# Design review: a helical minibinder for a Rhodococcus MurR/RpiR regulator

The surface under review belongs to a MurR/RpiR family transcriptional regulator from an unclassified Rhodococcus. It is mostly helical and brings a stretch from the middle of the chain together with one near the C-terminus. The binder has 64 residues arranged in two helices.

Target sequence: MTPSERRVAEVCLERSGDVAWGSVADLAARSRTSSATVVRACRSLGYAGFRHLRGALLEELGASARESPPRRQVGPASAADVLRSTFADMSEGLRKTLGALDPVAVDRAVRLLAAADVVLVLGNGRSAPLAMASAALFVQAGRRTQAPADAFVQKLTASRLLRPNVVLAVSCSGQNPSTLDAVEAARATGRASVVGLSCRAESALIESSDIGIVVPGGEPVSVLATLMSLQIASFSLTTESFDG

Starting binder: MSEKRRKLFDKVFKFLLRSLIEFYISIVEELKKNGGSDESIEEVYEAFQELIKALIEFYNEFIS

Co-folded model of the target and the binder:
């Protein structure tokens, strides 16, 4: 390891939090070296590049926090107690979701999303922000996406879908009437596949979907993480097929 | 892992974590201003780090 590469490694050890949130250029500046040297240092440390190193640093930060497991005490709620409890509930929800996801359903959903020409994203009420976030990610990835906010436009758009198109419907309850109406309209065409994401396995949305994804517990962070993970996986398949 | 897959993973992962960390920093500063004890703030730190680890595990499962 060269002296410059050693400086990069020392910054990562001493300032791991700063490195985890910075760019290659930030690390280069902090290490008083070039971005090219940073990339070489990452490879000398056994990582594919800076992003791989940063992911490992974020994992290490998480592991350090768990070396002293918290003992939660029952008592009057304070702002700190509410925050600790909220974060613990989110963490538990993510682990529960990860253990409960059906890998066959996930693979099928990913393949449908990847093969779609246009994705219609549906979400209403409390699920509307999730549909908006999903649509933004599809657009950012260069995918053709529709995510109308108005329930009448949702139903009209769904009734006009052509092959190969996919409806990505998000309803935590699985019972939202506007979402279900649009899903039914899409299914009636015989030309669109429905991927439904709900927090309840025995819901109308799951029953009406070609592929149902169940996120138990319904914590917003778990639903968002699942939704975005399905989208990212589908982008990887689409990119590989398009480039080949 | 393709370069395009790594870019997409980094983008989504960075967005979620940055938003959570900025939110967390703001909340901890309010707790300190309102007389939160060092012990209670440390427990919040531990719970937040557990959340970060759970998010890392979730995304790593999808890219493997």
């Amino acid at each position: 390891m060269t002296p410059s590469e050693r400086r990069v490694a020392e910054v990562c050890l001493e300032r791991s939090g700063d490195v985890a949130w910075g760019s290659v250029a930030d690390l280069a500046a902090r290490s008083r070296t070039s971005s090219a040297t940073v990339v070489r240092a990452c490879r000398s440390l056994g990582y594919a590049g800076f992003r791989h190193l940063r992911g490992a640093l974020l994992e290490e930060l998480g592991a350090s926090a768990r070396e002293s497991p918290p003992r939660r005490q029952v008592g009057p709620a304070s702002a700190a107690d509410v925050l600790r409890s909220t974060f613990a509930d989110m963490s538990e929800g993510l682990r529960k979701t990860l253990g409960a996801l059906d890998p066959v359903a996930v693979d099928r959903a990913v393949r449908l999303l990847a093969a779609a020409d246009v994705v219609l994203v549906l979400g209403n009420g409390r699920s509307a922000p999730l549909a908006m976030a999903s649509a933004a990610l599809f657009v950012q990835a260069g995918r053709r996406t529709q995510a109308p906010a108005d329930a009448f436009v949702q139903k009209l758009t769904a009734s006009r879908l052509l092959r190969p198109n996919v409806v990505l419907a998000v309803s935590c309850s699985g019972q939202n009437p506007s979402t279900l109406d649009a899903v039914e309209a899409a299914r009636a065409t015989g030309r669109a596949s429905v991927v439904g994401l709900s927090c309840r396995a025995e819901s109308a949305l799951i029953e009406s979907s070609d592929i149902g994804i169940v996120v138990p517990g319904g914590e917003p962070v778990s639903v968002l993480a699942t939704l975005m993970s399905l989208q990212i996986a589908s982008f990887s398949l689409t990119t590989e097929s398009f480039d080949g | 892992m393709s370069e395009k897959r790594r870019k997409l993973f980094d983008k989504v992962f960075k967005f979620l974590l940055r938003s959570l960390i900025e939110f967390y920093i703001s909340i901890v500063e309010e707790l300190k201003k309102n007389g939160g004890s060092d012990e209670s703030i440390e427990e919040v730190y531990e719970a937040f780090q557990e959340l970060i680890k759970a998010l890392i595990e979730f995304y790593n499962e999808f890219i493997s």

All structures here are computed, and every statement about binding is a prediction drawn from a modeled interface, not a measurement. Each candidate is built on the current lead, the best design up to that point, and compared with it.

## The target surface from Ser91 to Pro103

With R18K+E61F, the modeled complex seems far more tightly bound. The starting design has no reliable placement on the target, whereas this one settles with binder Phe61, on the second helix, against target Leu98, Leu101 and Pro103. Binder Lys18, on the first helix, makes no lasting contact. An aromatic ring suits that nonpolar patch better than a carboxylate, so E61F is the likelier cause, though it is not tested alone. The candidate becomes the current lead.

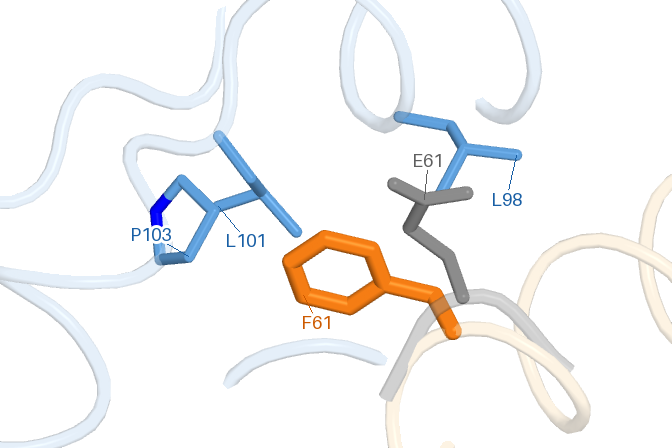
E61F beside target Leu98, Leu101 and Pro103, with the old side chain in gray, the new one in orange and target residues in blue. Dashes in these pictures mark polar contacts in a single prediction; the description keeps to bonds found in a majority of the models.

The predicted affinity conferred by A54D trails that of the current lead by a wide margin. Binder Ala54 nestles against target Ser91, Leu94 and Arg95, and with aspartate the model finds no convincing arrangement. Burying a charge beside the leucine probably costs more than the nearby arginine can repay.

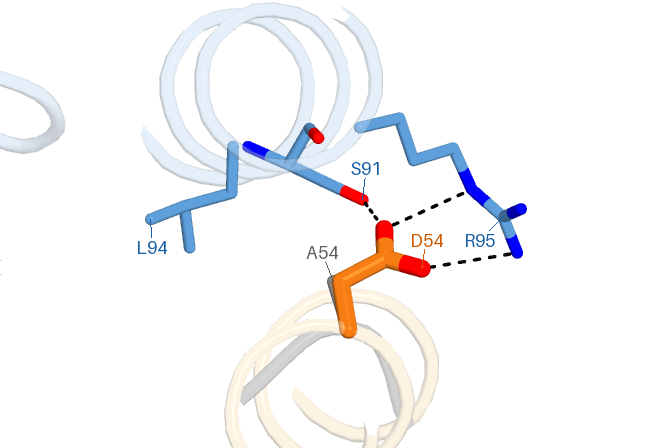
A54D with target Ser91, Leu94 and Arg95.

## The target's C-terminal stretch

If we introduce F9I, we can expect looser binding. Binder Phe9, on the first helix, lies against target Ser229 and Ile232, but isoleucine keeps only Ile232. The binder shifts, and its Arg5 leaves target Leu237. The shorter, branched side chain seems unable to cover what the flat ring does.

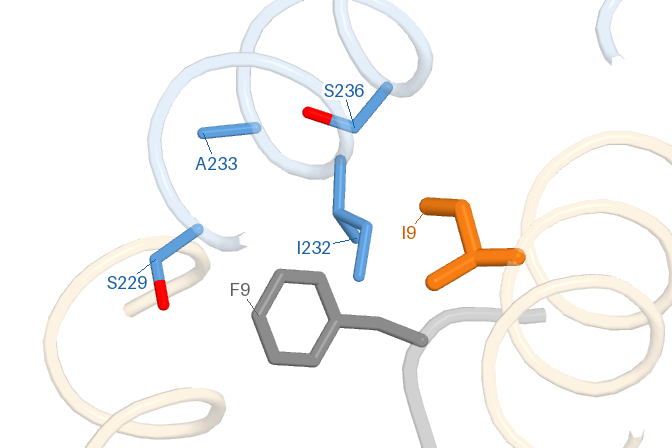
F9I with target Ser229, Ile232, Ala233 and Ser236.

Due to R5T, the modeled interaction is undermined. Binder Arg5 reaches target Ser236 and Leu237 and forms a salt bridge with Glu240. Threonine retains only Ser236, and the binder moves. Lost reach and lost charge may both contribute.

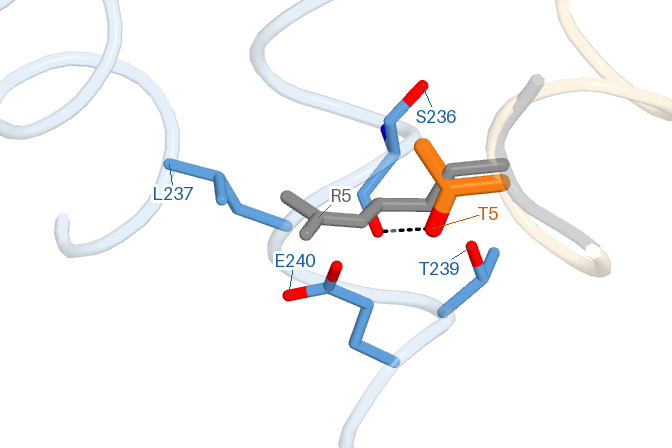
R5T with target Ser236, Leu237, Thr239 and Glu240.

## The Ala80 and Ser236 edges

With F15G+S40E, the complex seems more tightly bound in the model. Neither phenylalanine nor glycine at binder position 15 holds a contact. Binder Ser40, on the second helix, only grazes target Ala80, while Glu40 rests against it, although close to the like charge of Asp81. The binder repositions, and its Arg5 gives up target Leu237 and Glu240. Better coverage of Ala80 may help, but the two replacements cannot be separated. Both pass into the current lead.

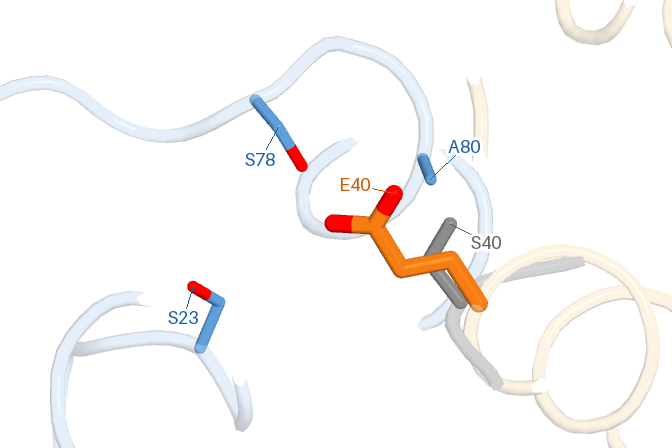
S40E with target Ser23, Ser78 and Ala80, the old binder laid onto the new pose.

The computed affinity conferred by E40M+V44L falls short of the current lead's. Binder Met40 keeps target Ala80 and removes the charge beside Asp81. Binder Val44 touches target Ala80, Leu83 and Phe87, and leucine trades Ala80 for Arg84. Meanwhile binder Ile27 and Leu31 both lose target Leu83, and Leu31 also loses Ala79. The longer leucine may be propping the first helix away from the surface.

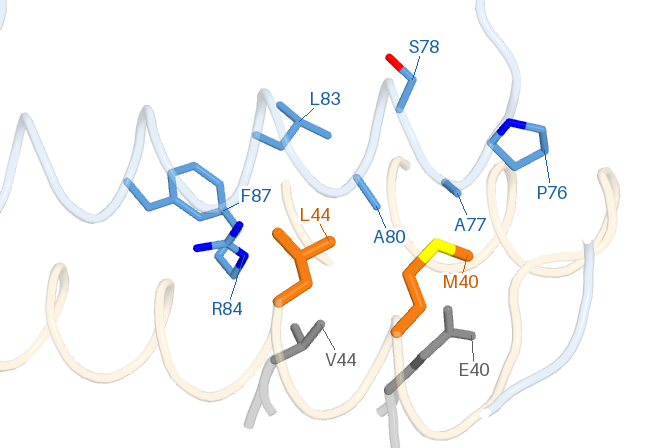
E40M+V44L with target Ala80, Leu83, Arg84 and Phe87.

Introducing R5L is predicted to loosen binding. In the current lead, binder Arg5 touches only target Ser236, and leucine does the same, so the contacts do not explain the loss. They do suggest that arginine's value here goes beyond its earlier salt bridge.

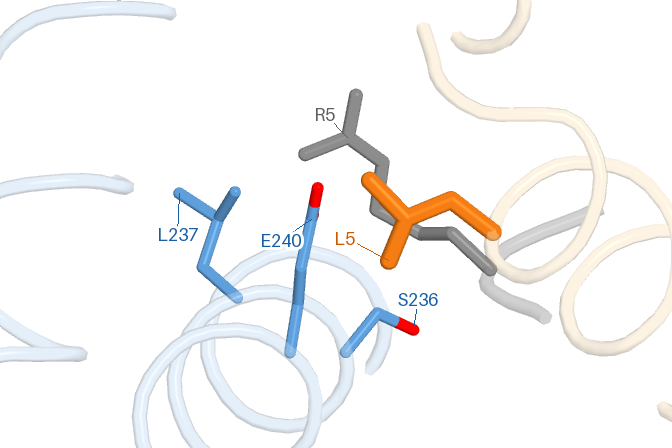
R5L with target Ser236, Leu237 and Glu240.

## The helix bearing Arg84, Phe87 and Arg95

Due to E40Q+E50Q, the predicted interaction is weakened. Binder Gln40 stays on target Ala80, gains a hydrogen bond to Ser78 and avoids the repulsion from Asp81. Binder Gln50 still hydrogen-bonds to target Arg95 but cannot form the salt bridge that Glu50 makes. That lost charge pair is a plausible cause, although removing the charge at position 40 has not helped in either pairing.

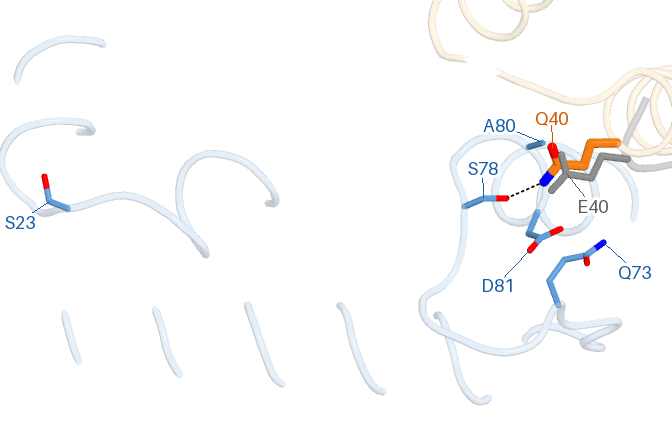
E40Q with target Ser78, Ala80 and Asp81.

With E43G+F48Y, the modeled complex seems more loosely bound. Binder Glu43 lies along target Arg84, which glycine hardly reaches. Binder Tyr48 keeps the contact that Phe48 makes with target Phe87, and the binder shifts. Glycine removes a side chain and tends to destabilize helices, but the added hydroxyl could also be at fault.

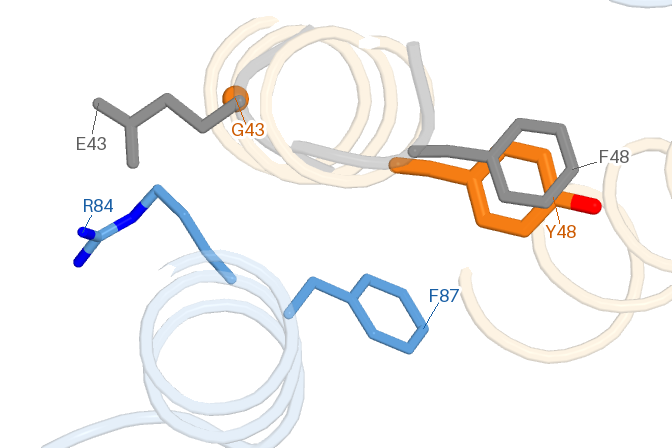
E43G+F48Y with target Arg84 and Phe87, the old binder laid onto the new pose.

The affinity predicted for F48Q+F61Y lags far behind that of the current lead. Binder Gln48 still meets target Phe87, but offers a polar amide in place of a ring. Binder Tyr61 keeps target Leu98 and Leu101 while losing Pro103 and Val106, and binder Phe62 loses Val106 too. Both replacements bring polar groups to nonpolar surfaces, and either could account for the drop.

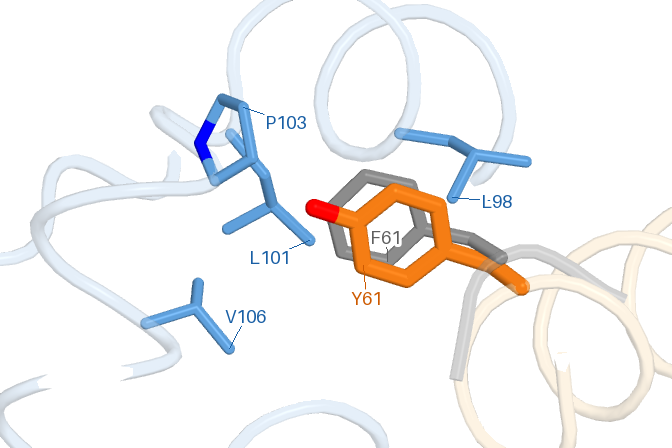
F61Y with target Leu98, Leu101, Pro103 and Val106.

If we introduce Y24F+A47V, the model points to much looser binding. In the current lead, binder Tyr24 just brushes target Phe87, and binder Ala47 sits against Arg84 and Phe87. The candidate has no dependable placement. A branched valine may crowd the space that alanine fills, though the missing tyrosine hydroxyl cannot be ruled out.

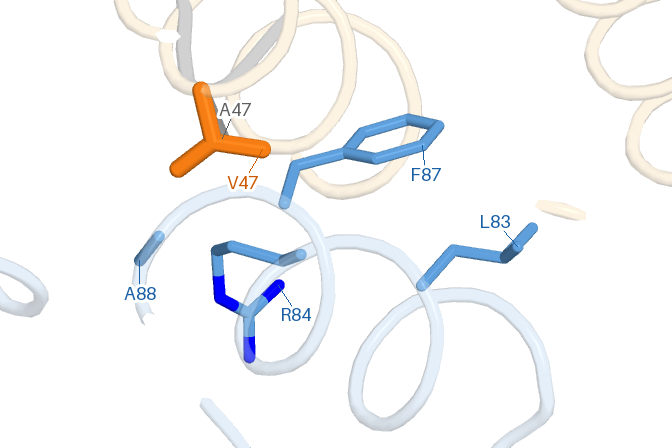
A47V with target Leu83, Arg84, Phe87 and Ala88, the variant laid onto the earlier design's pose.

Due to E46Q+A54R, the computed interaction is undermined. Binder position 46 makes no stable contact with either side chain. Binder Arg54 keeps alanine's neighbors, target Ser91, Leu94 and Arg95, but the binder shifts and its Glu50 and Glu57 both lose their salt bridges to Arg95. A bulky positive group probably disturbs that pairing. Taken with A54D, this suggests that position 54 prefers something small and neutral.

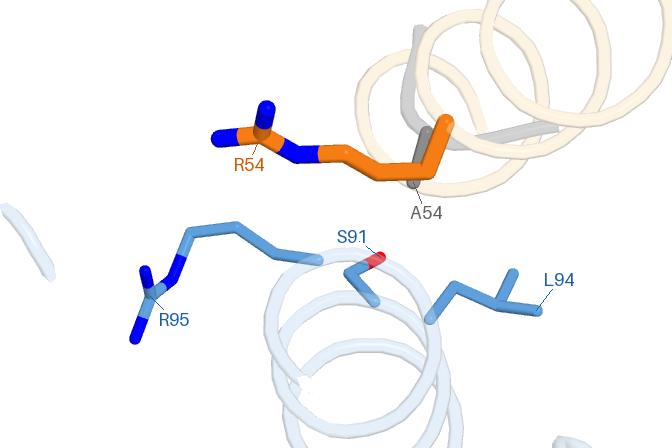
A54R with target Ser91, Leu94 and Arg95.

With E43L, the complex seems less tightly bound in the prediction. Binder Glu43 rests on target Arg84, and leucine makes only glancing contact with it. A flexible acidic side chain is probably the better partner for this positive residue.

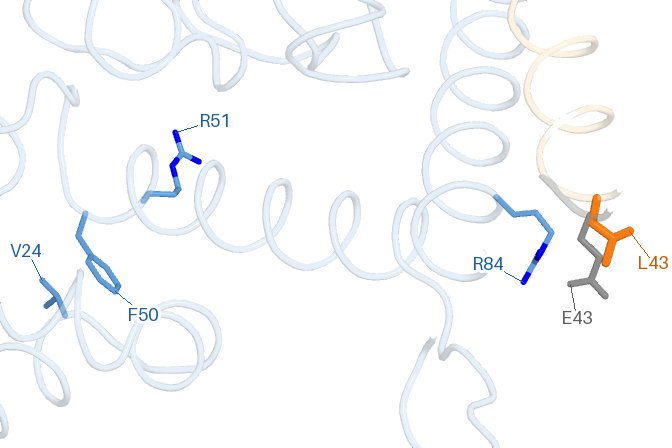
E43L with target Val24, Phe50, Arg51 and Arg84.

The expected affinity conferred by A47W is far below that of the current lead. Tryptophan replaces the methyl group that binder Ala47 tucks against target Arg84 and Phe87, and no credible complex emerges. This replacement stands alone, which strengthens the inference that position 47 has little spare room.

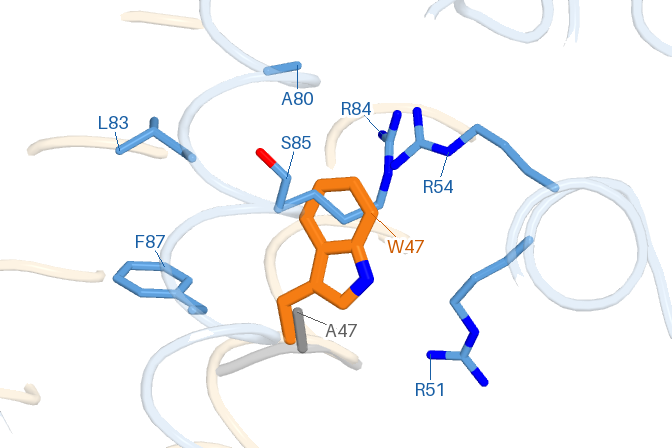
A47W with target Leu83, Arg84 and Phe87, the variant laid onto the earlier design's pose.

If we introduce V44F, we should see much looser binding, according to the model. Binder Val44 fits among target Ala80, Leu83 and Phe87, while the phenylalanine version cannot be placed with confidence. Together with the Leu44 candidate, this suggests that size limits what a hydrophobic residue can do here.

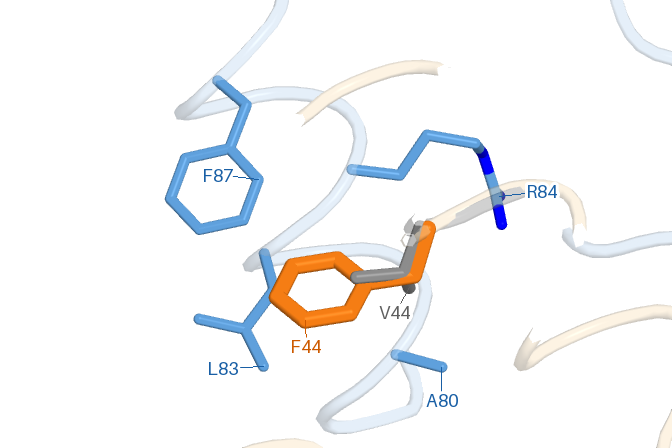
V44F with target Ala80, Leu83, Arg84 and Phe87, the variant laid onto the earlier design's pose.

## The target surface from Met228 to Glu240, and Arg84

With S2N, the predicted interaction is essentially undisturbed. Binder Ser2, at the start of the first helix, only skims target Glu240, and asparagine has no consistent partner. Little seems to depend on this peripheral contact, and the current lead keeps serine.

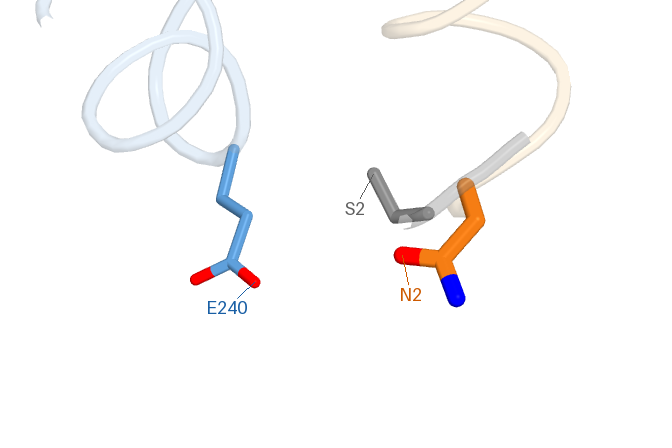
S2N with target Glu240.

With L8F+E43L, the modeled complex seems more loosely bound. Binder Leu8 leans on target Phe235, a contact that the larger phenylalanine does not maintain. The binder shifts, and its Leu43 this time does rest against target Arg84. Since E43L alone already lowers predicted binding, the share due to L8F is uncertain.

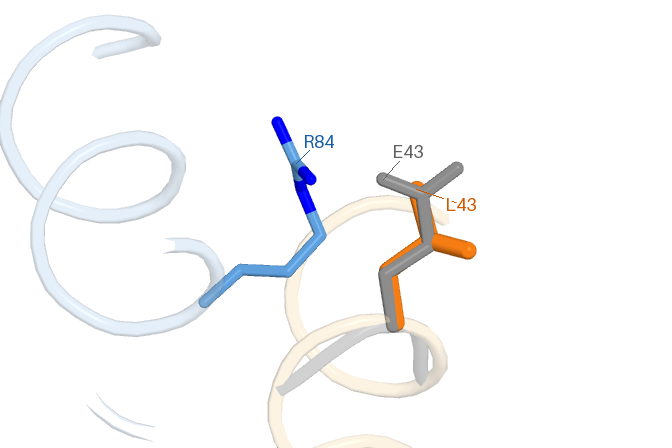
E43L with target Arg84, the old binder laid onto the new pose.

The predicted affinity conferred by F13Y exceeds that of the current lead. Binder Phe13 has no regular contact, whereas Tyr13 lies against target Met228 and hydrogen-bonds to Ser229. Binder Lys4 also gains target Ser236, and binder Val12 gains Met228. The hydroxyl finds a polar partner and appears to help seat the first helix. This candidate becomes the current lead.

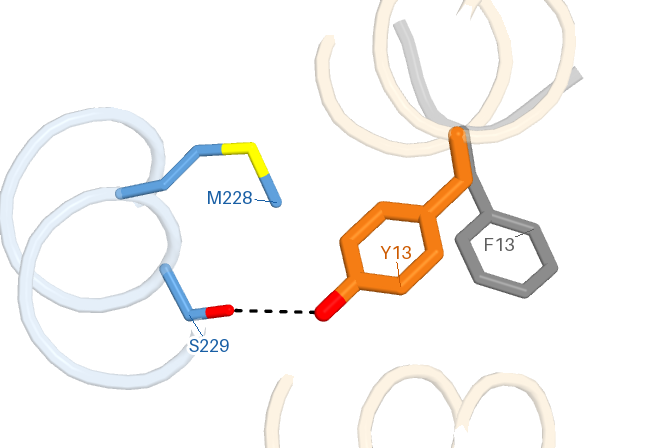
F13Y with target Met228 and Ser229.

## What the target wants from a binder

The best design overall carries F13Y+F15G+R18K+S40E+E61F. It has a confidently modeled interface and is predicted to bind far better than the starting design.

Final binder: MSEKRRKLFDKVYKGLLKSLIEFYISIVEELKKNGGSDEEIEEVYEAFQELIKALIEFYNFFIS

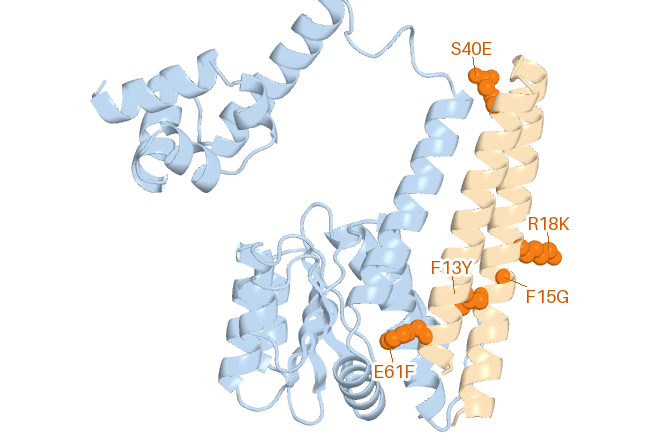
The whole final complex, with the target in pale blue, the binder in pale orange and side chains that differ from the start as orange spheres.

The predictions favor a nonpolar end to the binder's second helix, with Phe61 covering target Leu98, Leu101, Pro103 and Val106. Binder Phe58 and Phe62 extend that surface toward the target's C-terminal helix, though neither is varied here. Along the middle of the second helix, they favor compact side chains: Val44 by target Leu83, Ala47 by Arg84 and Phe87, and Ala54 by Leu94, with Phe48 retained against Phe87.

Beside this core, the predictions favor binder Glu43 at target Arg84, and Glu50 and Glu57 paired with target Arg95. Binder Glu40 stays by target Ala80, on evidence from paired replacements only. On the first helix, the favored residues are Arg5 by target Ser236, Phe9 over Ile232 and Tyr13 bonding to Ser229, with Leu8 retained against Phe235.

The modeled results argue against extra bulk at binder positions 44 and 47, charge at 54, and loss of the acids facing the target's arginines. They also call for caution with polar groups at 48 and 61. A hydroxyl is favored at position 13, where the target offers it a hydrogen-bonding partner.